Substitutions in a nanobody designed against an archaeal nucleotidyl transferase domain

The target, an archaeal polymerase nucleotidyl transferase domain-containing protein, has this sequence: MLRLMGRLWKVLANFRDRVLKDLGDRINAIVVYGSVARGEYRDDSDIDVLIVGSDKEIKSKVSEISYEIDYENNFETFITPVYYTREEIEHRVKVGSPFIYEVLKDGVVLYDDGTFKGIREKMLGARR

The binder is a nanobody that starts as: EVQLVESGGGLVQAGGSLRLSCVASGITFGGNFTAWYRQPPGNERDWVATIGPRVTEYADSVKGRFTVSRDNAKNTLYLQMNSLEPEDTATYYCWDLQDNIWGQGTLVTVSS

Structure prediction before any mutation:
Amino acid sequence: MLRLMGRLWKVLANFRDRVLKDLGDRINAIVVYGSVARGEYRDDSDIDVLIVGSDKEIKSKVSEISYEIDYENNFETFITPVYYTREEIEHRVKVGSPFIYEVLKDGVVLYDDGTFKGIREKMLGARR
Amino acid sequence: EVQLVESGGGLVQAGGSLRLSCVASGITFGGNFTAWYRQPPGNERDWVATIGPRVTEYADSVKGRFTVSRDNAKNTLYLQMNSLEPEDTATYYCWDLQDNIWGQGTLVTVSS
Repeated sequence: MLRLMGRLWKVLANFRDRVLKDLGDRINAIVVYGSVARGEYRDDSDIDVLIVGSDKEIKSKVSEISYEIDYENNFETFITPVYYTREEIEHRVKVGSPFIYEVLKDGVVLYDDGTFKGIREKMLGARR
Repeated sequence: EVQLVESGGGLVQAGGSLRLSCVASGITFGGNFTAWYRQPPGNERDWVATIGPRVTEYADSVKGRFTVSRDNAKNTLYLQMNSLEPEDTATYYCWDLQDNIWGQGTLVTVSS
């Protein structure tokens, strides 16, 4: 079944809203990446989401929320969160992580307090 | 304040056409994902079409008959509905990803 596309973005909006409601200003960015962000996904594709936050202690709550959203839709979605602190993502930018380049290139931003935009500008300005 | 306002609904005979509009204020459609949903009388809200920066997709029931588009300068989302059938009778809603909000809807009635 084929109903995933239209419901996918609503599910992601609900996920974002719940994360922000529960965790507030401890979240700096929420970015969809991978095949979903490129418009290349299939019914069996995971929904890959990067979450950037202020500290390590909220990682498990982000994972719990992703599971709750998937449970509520009878696991018709599989949200796969990747969580980094701001420090961790900045380190991966510095070392030239291929993952970070993919996210910056193709990512669909669901939320950004300016942190992700700043990282993107830093990467473009530091091209060597 | 973010608002979405749909218009363009009405009564039309089967085989006819209508164009719906959704005007947004407080948000910008250009970098956003926006969608049309519809709610047939006595039924749940169903997805119709989505348009994003790189993605356009339609529900199977409307593919080939409906076209979603947007004018970023006017901050307006459109749904062109051709070859309308009585089963297309519904209240049509505009939705946006950025704020996860609905408009108030515009009623389309397709008579046989």

Numbering runs sequentially along each chain, not by an antibody scheme. The site centers on a target helix bearing Gly6, Trp9, Lys10, Ala13 and Arg16, beside a strand bearing Val108 and Leu110. The binder's Phe33, Trp95 and Leu97 gather around target Trp9, while its framework residues Tyr37 and Trp47 meet target Gly6.

Nothing here is measured: the structures are modelled, and every effect on binding is a computational judgment of the modelled interface. Each variant is built on and compared with the current lead, initially the starting design. Substituted residues are always the binder's, and the residues they contact are the target's.

The first variant is F33L+Q98L. Phe33 in CDR1 packs against Trp9 and Val108, and Gln98 in CDR3 hydrogen-bonds to Arg16 through its backbone. Predicted binding is much weaker. Leu98 keeps that bond and adds Leu110, but the smaller Leu33 loses Val108, which may contribute to the decline.

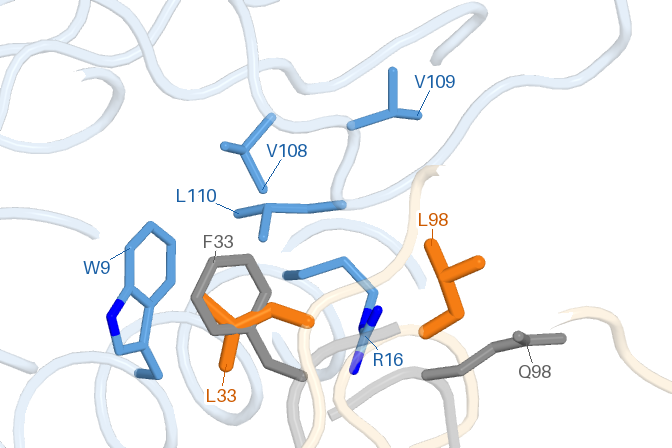
Q98L and F33L near target Trp9, Arg16, Val108 and Leu110, with old side chains gray, new ones orange and target residues blue. Only one of the repeated predictions is pictured each time, with dashes for its possible hydrogen bonds; a bond that most other predictions lack is treated as absent in the text.

F33P+L97I+N100T changes Phe33 and two CDR3 residues. Leu97 lies against Trp9, Ala13 and Leu110, with a backbone hydrogen bond to Arg16; Asn100 hydrogen-bonds to Lys10, Asn14 and Asp17. The calculation strongly disfavors the set and finds no reliable pose. Proline lacks a backbone NH and may distort CDR1, though any of the three could be responsible.

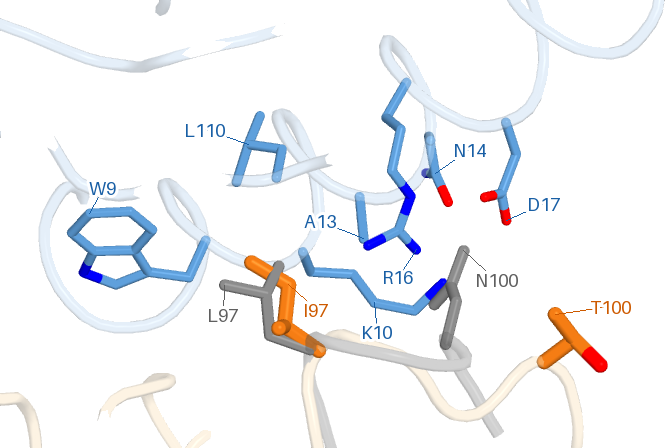
L97I and N100T laid onto the earlier pose, near target Trp9, Lys10, Ala13 and Arg16.

In E57Y+D99K+N100F, CDR2's Glu57 starts against Met5, Asp99 grazes Arg16, and Asn100 holds its polar contacts. The combination is predicted to be highly damaging, leaving the placement uncertain. Phenylalanine cannot make asparagine's side-chain hydrogen bonds, and lysine may repel Arg16.

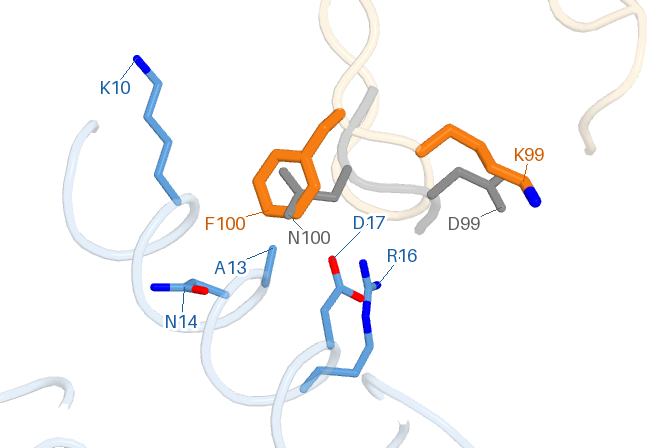
N100F and D99K near target Lys10, Asn14, Arg16 and Asp17.

F33L+V55I+Q98L joins the earlier pair to a change at CDR2's Val55, which only brushes Gly39. It is predicted to be strongly deleterious. Ile55 reaches Trp9 and Ala37, and Leu98 meets Val109 and Leu110, but Leu33 again misses Val108 and binder Asn100 loses Ala13 and Asn14. Added hydrophobic contact apparently does not cover these losses.

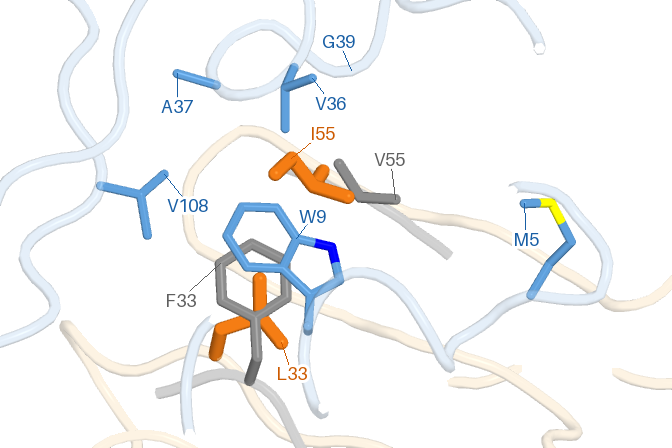
V55I and F33L near target Trp9, Ala37, Gly39 and Val108.

V55T+D99E+N100T alters the light contacts with Gly39 and Arg16, along with Asn100's hydrogen bonds. Predicted binding falls sharply, and no dependable pose emerges. Threonine may be too short to stand in for Asn100, but its effect is not isolated.

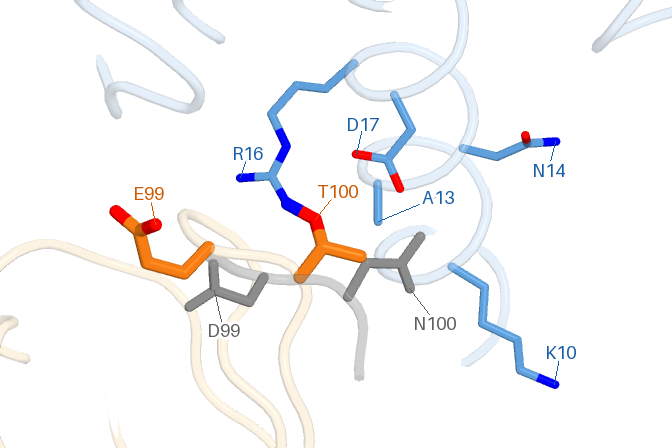
N100T and D99E near target Lys10, Asn14, Arg16 and Asp17.

P53I+N100D replaces CDR2's Pro53, which has no steady contact, and puts a charge on the hydrogen-bonding position 100. The pair is heavily disfavored by the calculation, with no clear docking. Aspartate could repel Asp17, and losing proline could loosen CDR2.

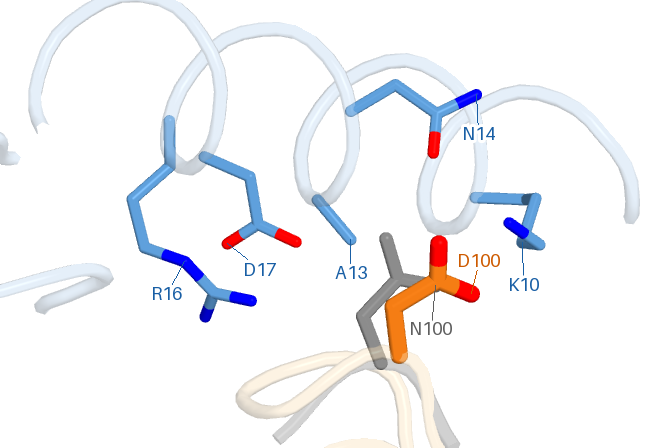
N100D laid onto the earlier pose, near target Lys10, Asn14 and Asp17.

T50I+V55I enlarges two CDR2 residues at the margin of contact, Thr50 near Gly6 and Trp9, and Val55 near Gly39. This is predicted to be beneficial and becomes the current lead. Ile50 now packs against Trp9, and Ile55 against Gly39. The larger nonpolar side chains probably fill loose space, since the indole offers a broad greasy face and glycine leaves room for close approach.

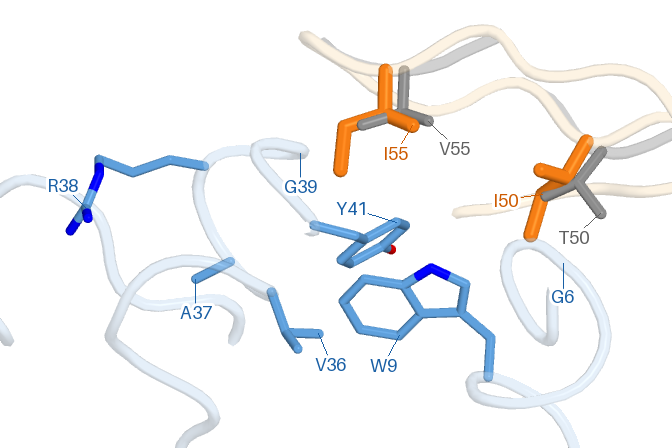
V55I and T50I near target Gly6, Trp9 and Gly39.

F33L+P53I+T56I changes Phe33, still on Trp9 and Val108, and two CDR2 residues without lasting contacts. Predicted binding is far weaker, and the pose is unresolved. The contacts offer no clear explanation, although a change in loop shape is possible.

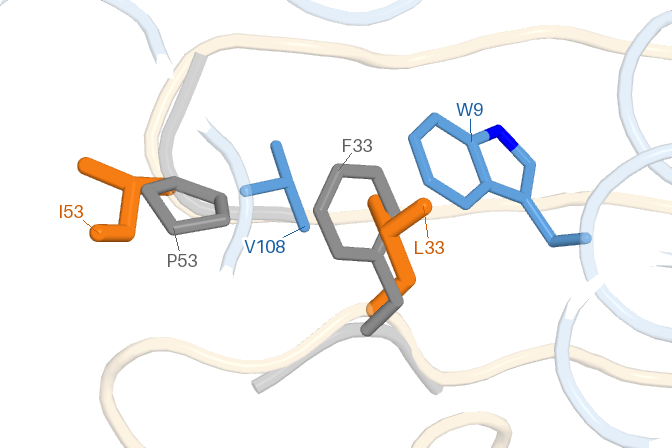
F33L and P53I laid onto the earlier pose, near target Trp9 and Val108.

F33L+T34L+Q98L revisits Phe33 on Trp9 and Val108 and Gln98 at Arg16, adding CDR1's Thr34, which makes no steady contact. The calculation favors it, and all three substitutions join the current lead. Leu33 now keeps both partners, and Leu98 trades the Arg16 bond for hydrophobic contact with Val109 and Leu110. Binder Arg54 gains a salt bridge to Asp106 and binder Tyr37 meets Lys10, while binder Glu57 loosens from Met5 and binder Asn100 loses its Lys10 bond.

F33L+Q98L has been disfavored both alone and with V55I, so context matters. Leu34, which also stays off the target, or the inherited Ile50 may help seat the pair.

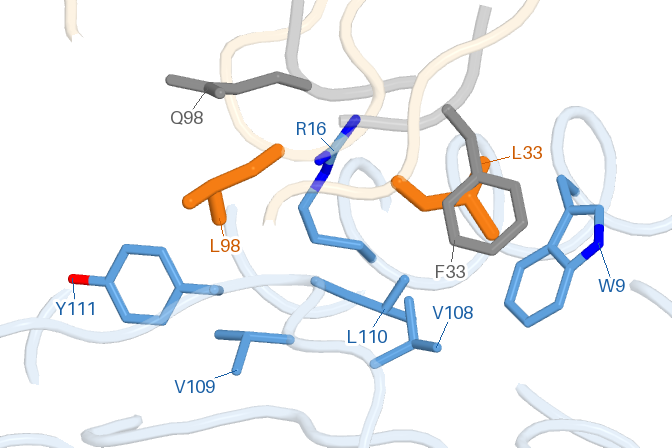
Q98L and F33L near target Trp9, Val108, Val109 and Leu110.

R54Y+I55Y+L97I replaces Arg54's bridge to Asp106, Ile55 on Trp9 and Gly39, and Leu97 between helix and strand. The effect is predicted to be severely deleterious, with no trustworthy pose. Tyrosine cannot supply the charge at 54 and may crowd the space at 55.

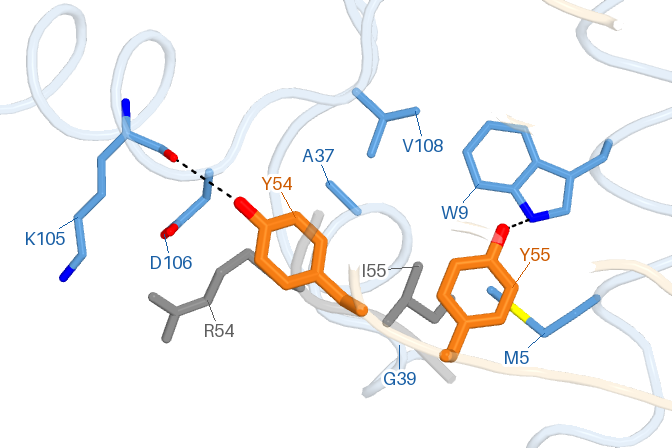
I55Y and R54Y near target Trp9, Gly39 and Asp106.

L33F+L97F+L98D changes the leucines that together cover Trp9, Ala13 and the strand from Val108 to Leu110. Predicted binding weakens greatly, and the binder has no settled position. Aspartate suits that nonpolar strand poorly, and a ring at 97 may be too bulky.

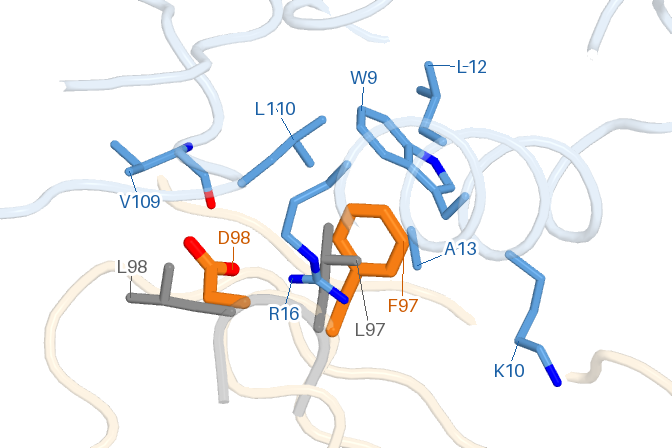
L97F and L98D laid onto the earlier pose, near target Trp9, Ala13, Val109 and Leu110.

I50H+L97D acts on two neighbors of Trp9: Ile50, which also touches Gly6, and Leu97, which also touches Ala13 and Leu110. The calculation disfavors it by a wide margin and cannot place it reliably. Burying polar groups here probably costs their hydration without offering partners in return.

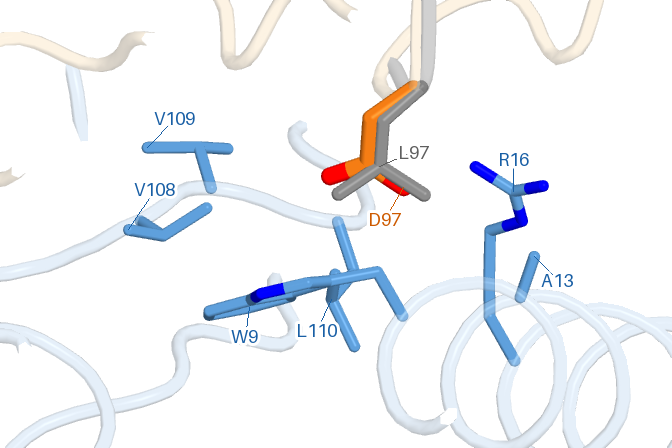
L97D laid onto the earlier pose, near target Trp9, Ala13 and Leu110.

In L33F+P53K+E57D, Leu33 starts on Trp9 and Val108, Pro53 skims Gly107 and Val108, and Glu57 skims Met5, Gly39 and Tyr41. The set is predicted to be very damaging, and its pose is uncertain. Phe33 has served in earlier leads and the other contacts are faint, so the cause is unclear.

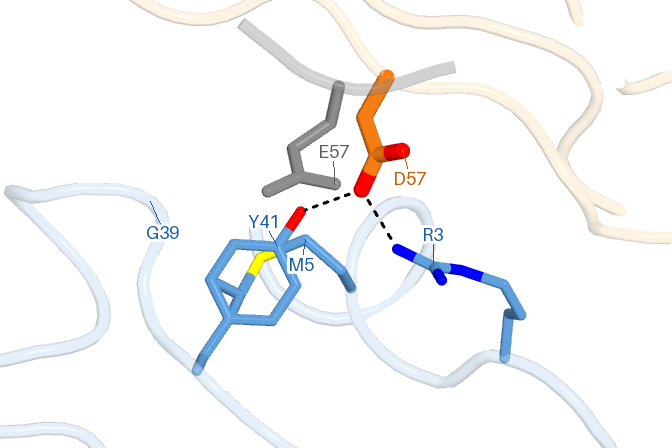
E57D near target Met5, Gly39 and Tyr41.

G52A+R54H+N100S changes CDR2's Gly52, which lacks a steady contact, Arg54 at Asp106, and Asn100, now resting against Arg16. It is predicted to be advantageous and is carried forward as the current lead. His54 gives up the salt bridge but packs against Arg38 and Asp106 and hydrogen-bonds to the backbone of Lys105. Ser100 hydrogen-bonds to Arg16, Ala52 stays off the target, and binder Ile55 gains Ala37. Compact polar side chains may fit these edges better, though the credit cannot be divided.

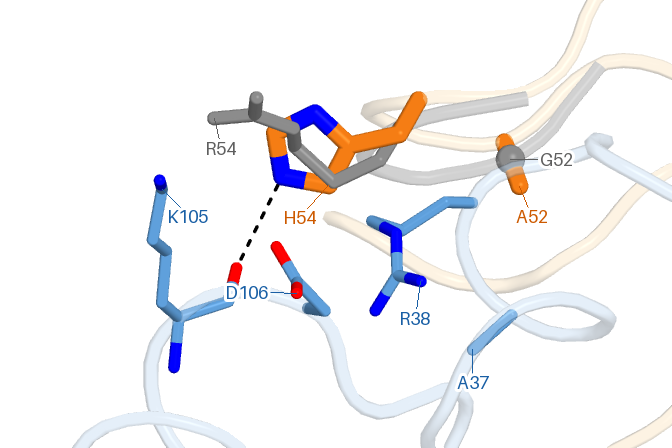
R54H and G52A near target Arg38, Lys105 and Asp106.

I50V+I55T+L97G shrinks three residues that pack against Trp9 and, between them, Gly6, Ala13, Ala37, Gly39 and Leu110. Predicted binding is much weaker, with no convincing pose. Removing so much side chain probably leaves gaps around the indole.

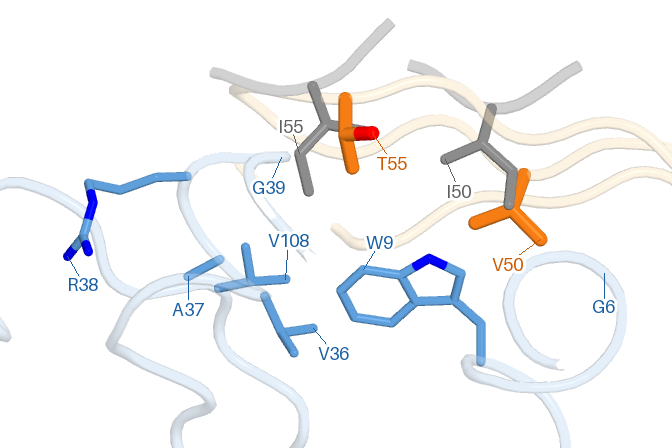
I55T and I50V near target Gly6, Trp9, Ala37 and Gly39.

L33I+I55K+L98Q alters Leu33 on Trp9 and Val108, Ile55 on Trp9, Ala37 and Gly39, and Leu98 on Val109 and Leu110. This is predicted to be strongly deleterious, and docking is indeterminate. Gln98 has worked in earlier leads, so a likelier suspect is lysine's charge in a nonpolar spot near Arg38.

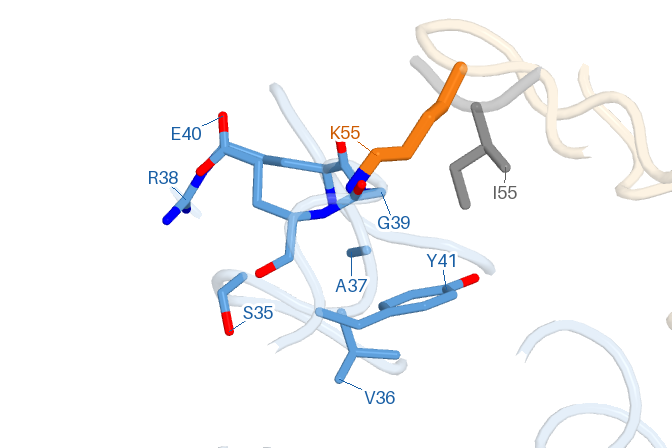
I55K laid onto the earlier pose, near target Ala37, Arg38 and Gly39.

L33F+H54G restores the ring beside Trp9 and Val108 and removes the histidine that meets Arg38, Lys105 and Asp106. The calculation strongly disfavors it and yields no firm pose. Glycine offers no side chain to pack and may leave CDR2 too flexible.

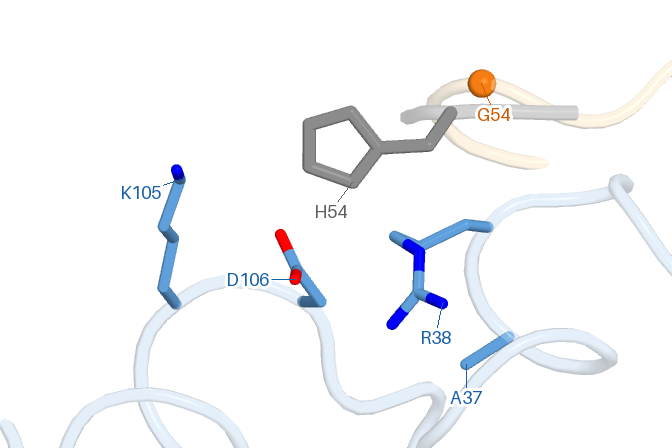
H54G near target Arg38, Lys105 and Asp106.

I50T+H54R reverts Ile50, on Gly6 and Trp9, and His54, on Arg38, Lys105 and Asp106. Predicted binding drops steeply. Arg54 regains the Asp106 salt bridge but lacks the Lys105 bond, and Thr50 only grazes Trp9. Binder Asp46 also loses a salt bridge to Arg7, while binder Tyr37 gains a hydrogen bond to Gly6. The restored charge pair apparently cannot offset looser packing and the lost bonds.

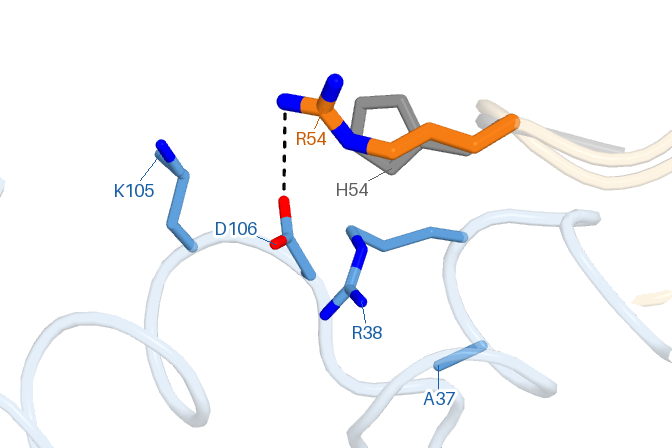
H54R near target Arg38, Lys105 and Asp106.

H54D+I55V+E57Y changes His54 beside Asp106, Ile55 on Trp9, Ala37 and Gly39, and Glu57, which hardly reaches Met5, Gly39 and Tyr41. It is predicted to be highly damaging, with no credible placement. Aspartate may repel Asp106, and valine probably fills less space than isoleucine.

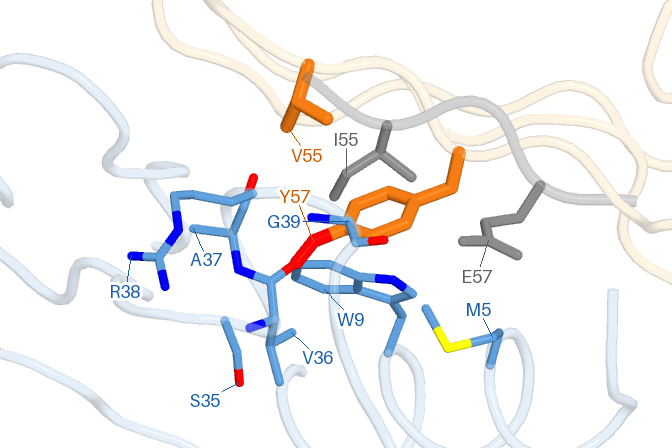
E57Y and I55V near target Met5, Trp9, Ala37 and Gly39.

The best design overall carries F33L+T34L+T50I+G52A+R54H+V55I+Q98L+N100S. Its modelled interface is confident, and its predicted binding is far stronger than that of the start. Its sequence is: EVQLVESGGGLVQAGGSLRLSCVASGITFGGNLLAWYRQPPGNERDWVAIIAPHITEYADSVKGRFTVSRDNAKNTLYLQMNSLEPEDTATYYCWDLLDSIWGQGTLVTVSS

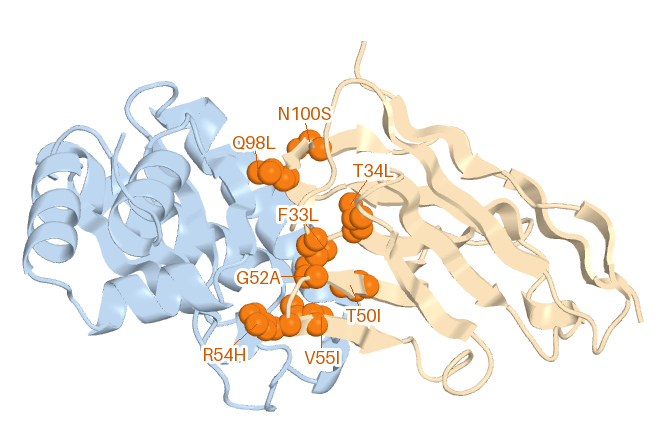
The final complex, with the target pale blue, the binder pale orange and side chains that differ from the start as orange spheres.

The predictions favor a close hydrophobic collar around target Trp9, made of binder Leu33, Ile50, Ile55, Trp95 and Leu97, with binder Leu98 extending onto target Val109 and Leu110. At the edges they favor compact hydrogen-bonding residues: binder His54 toward the backbone of target Lys105, and binder Ser100 toward target Arg16. The unchanged framework contributes too, with Tyr37 on target Lys10, Asp46 paired with target Arg7, and Trp47 on target Met5 and Gly6.

They argue against putting charge or polarity into the collar, or shrinking it at 50, 55 and 97. Every variant that replaces binder Leu97 or Pro53 is strongly disfavored, as are those placing an acid at 54 or 100. Because substitutions always come in groups, these preferences are inferences, and as the leucines at 33 and 98 show, the predicted value of a side chain depends on the rest of the binder.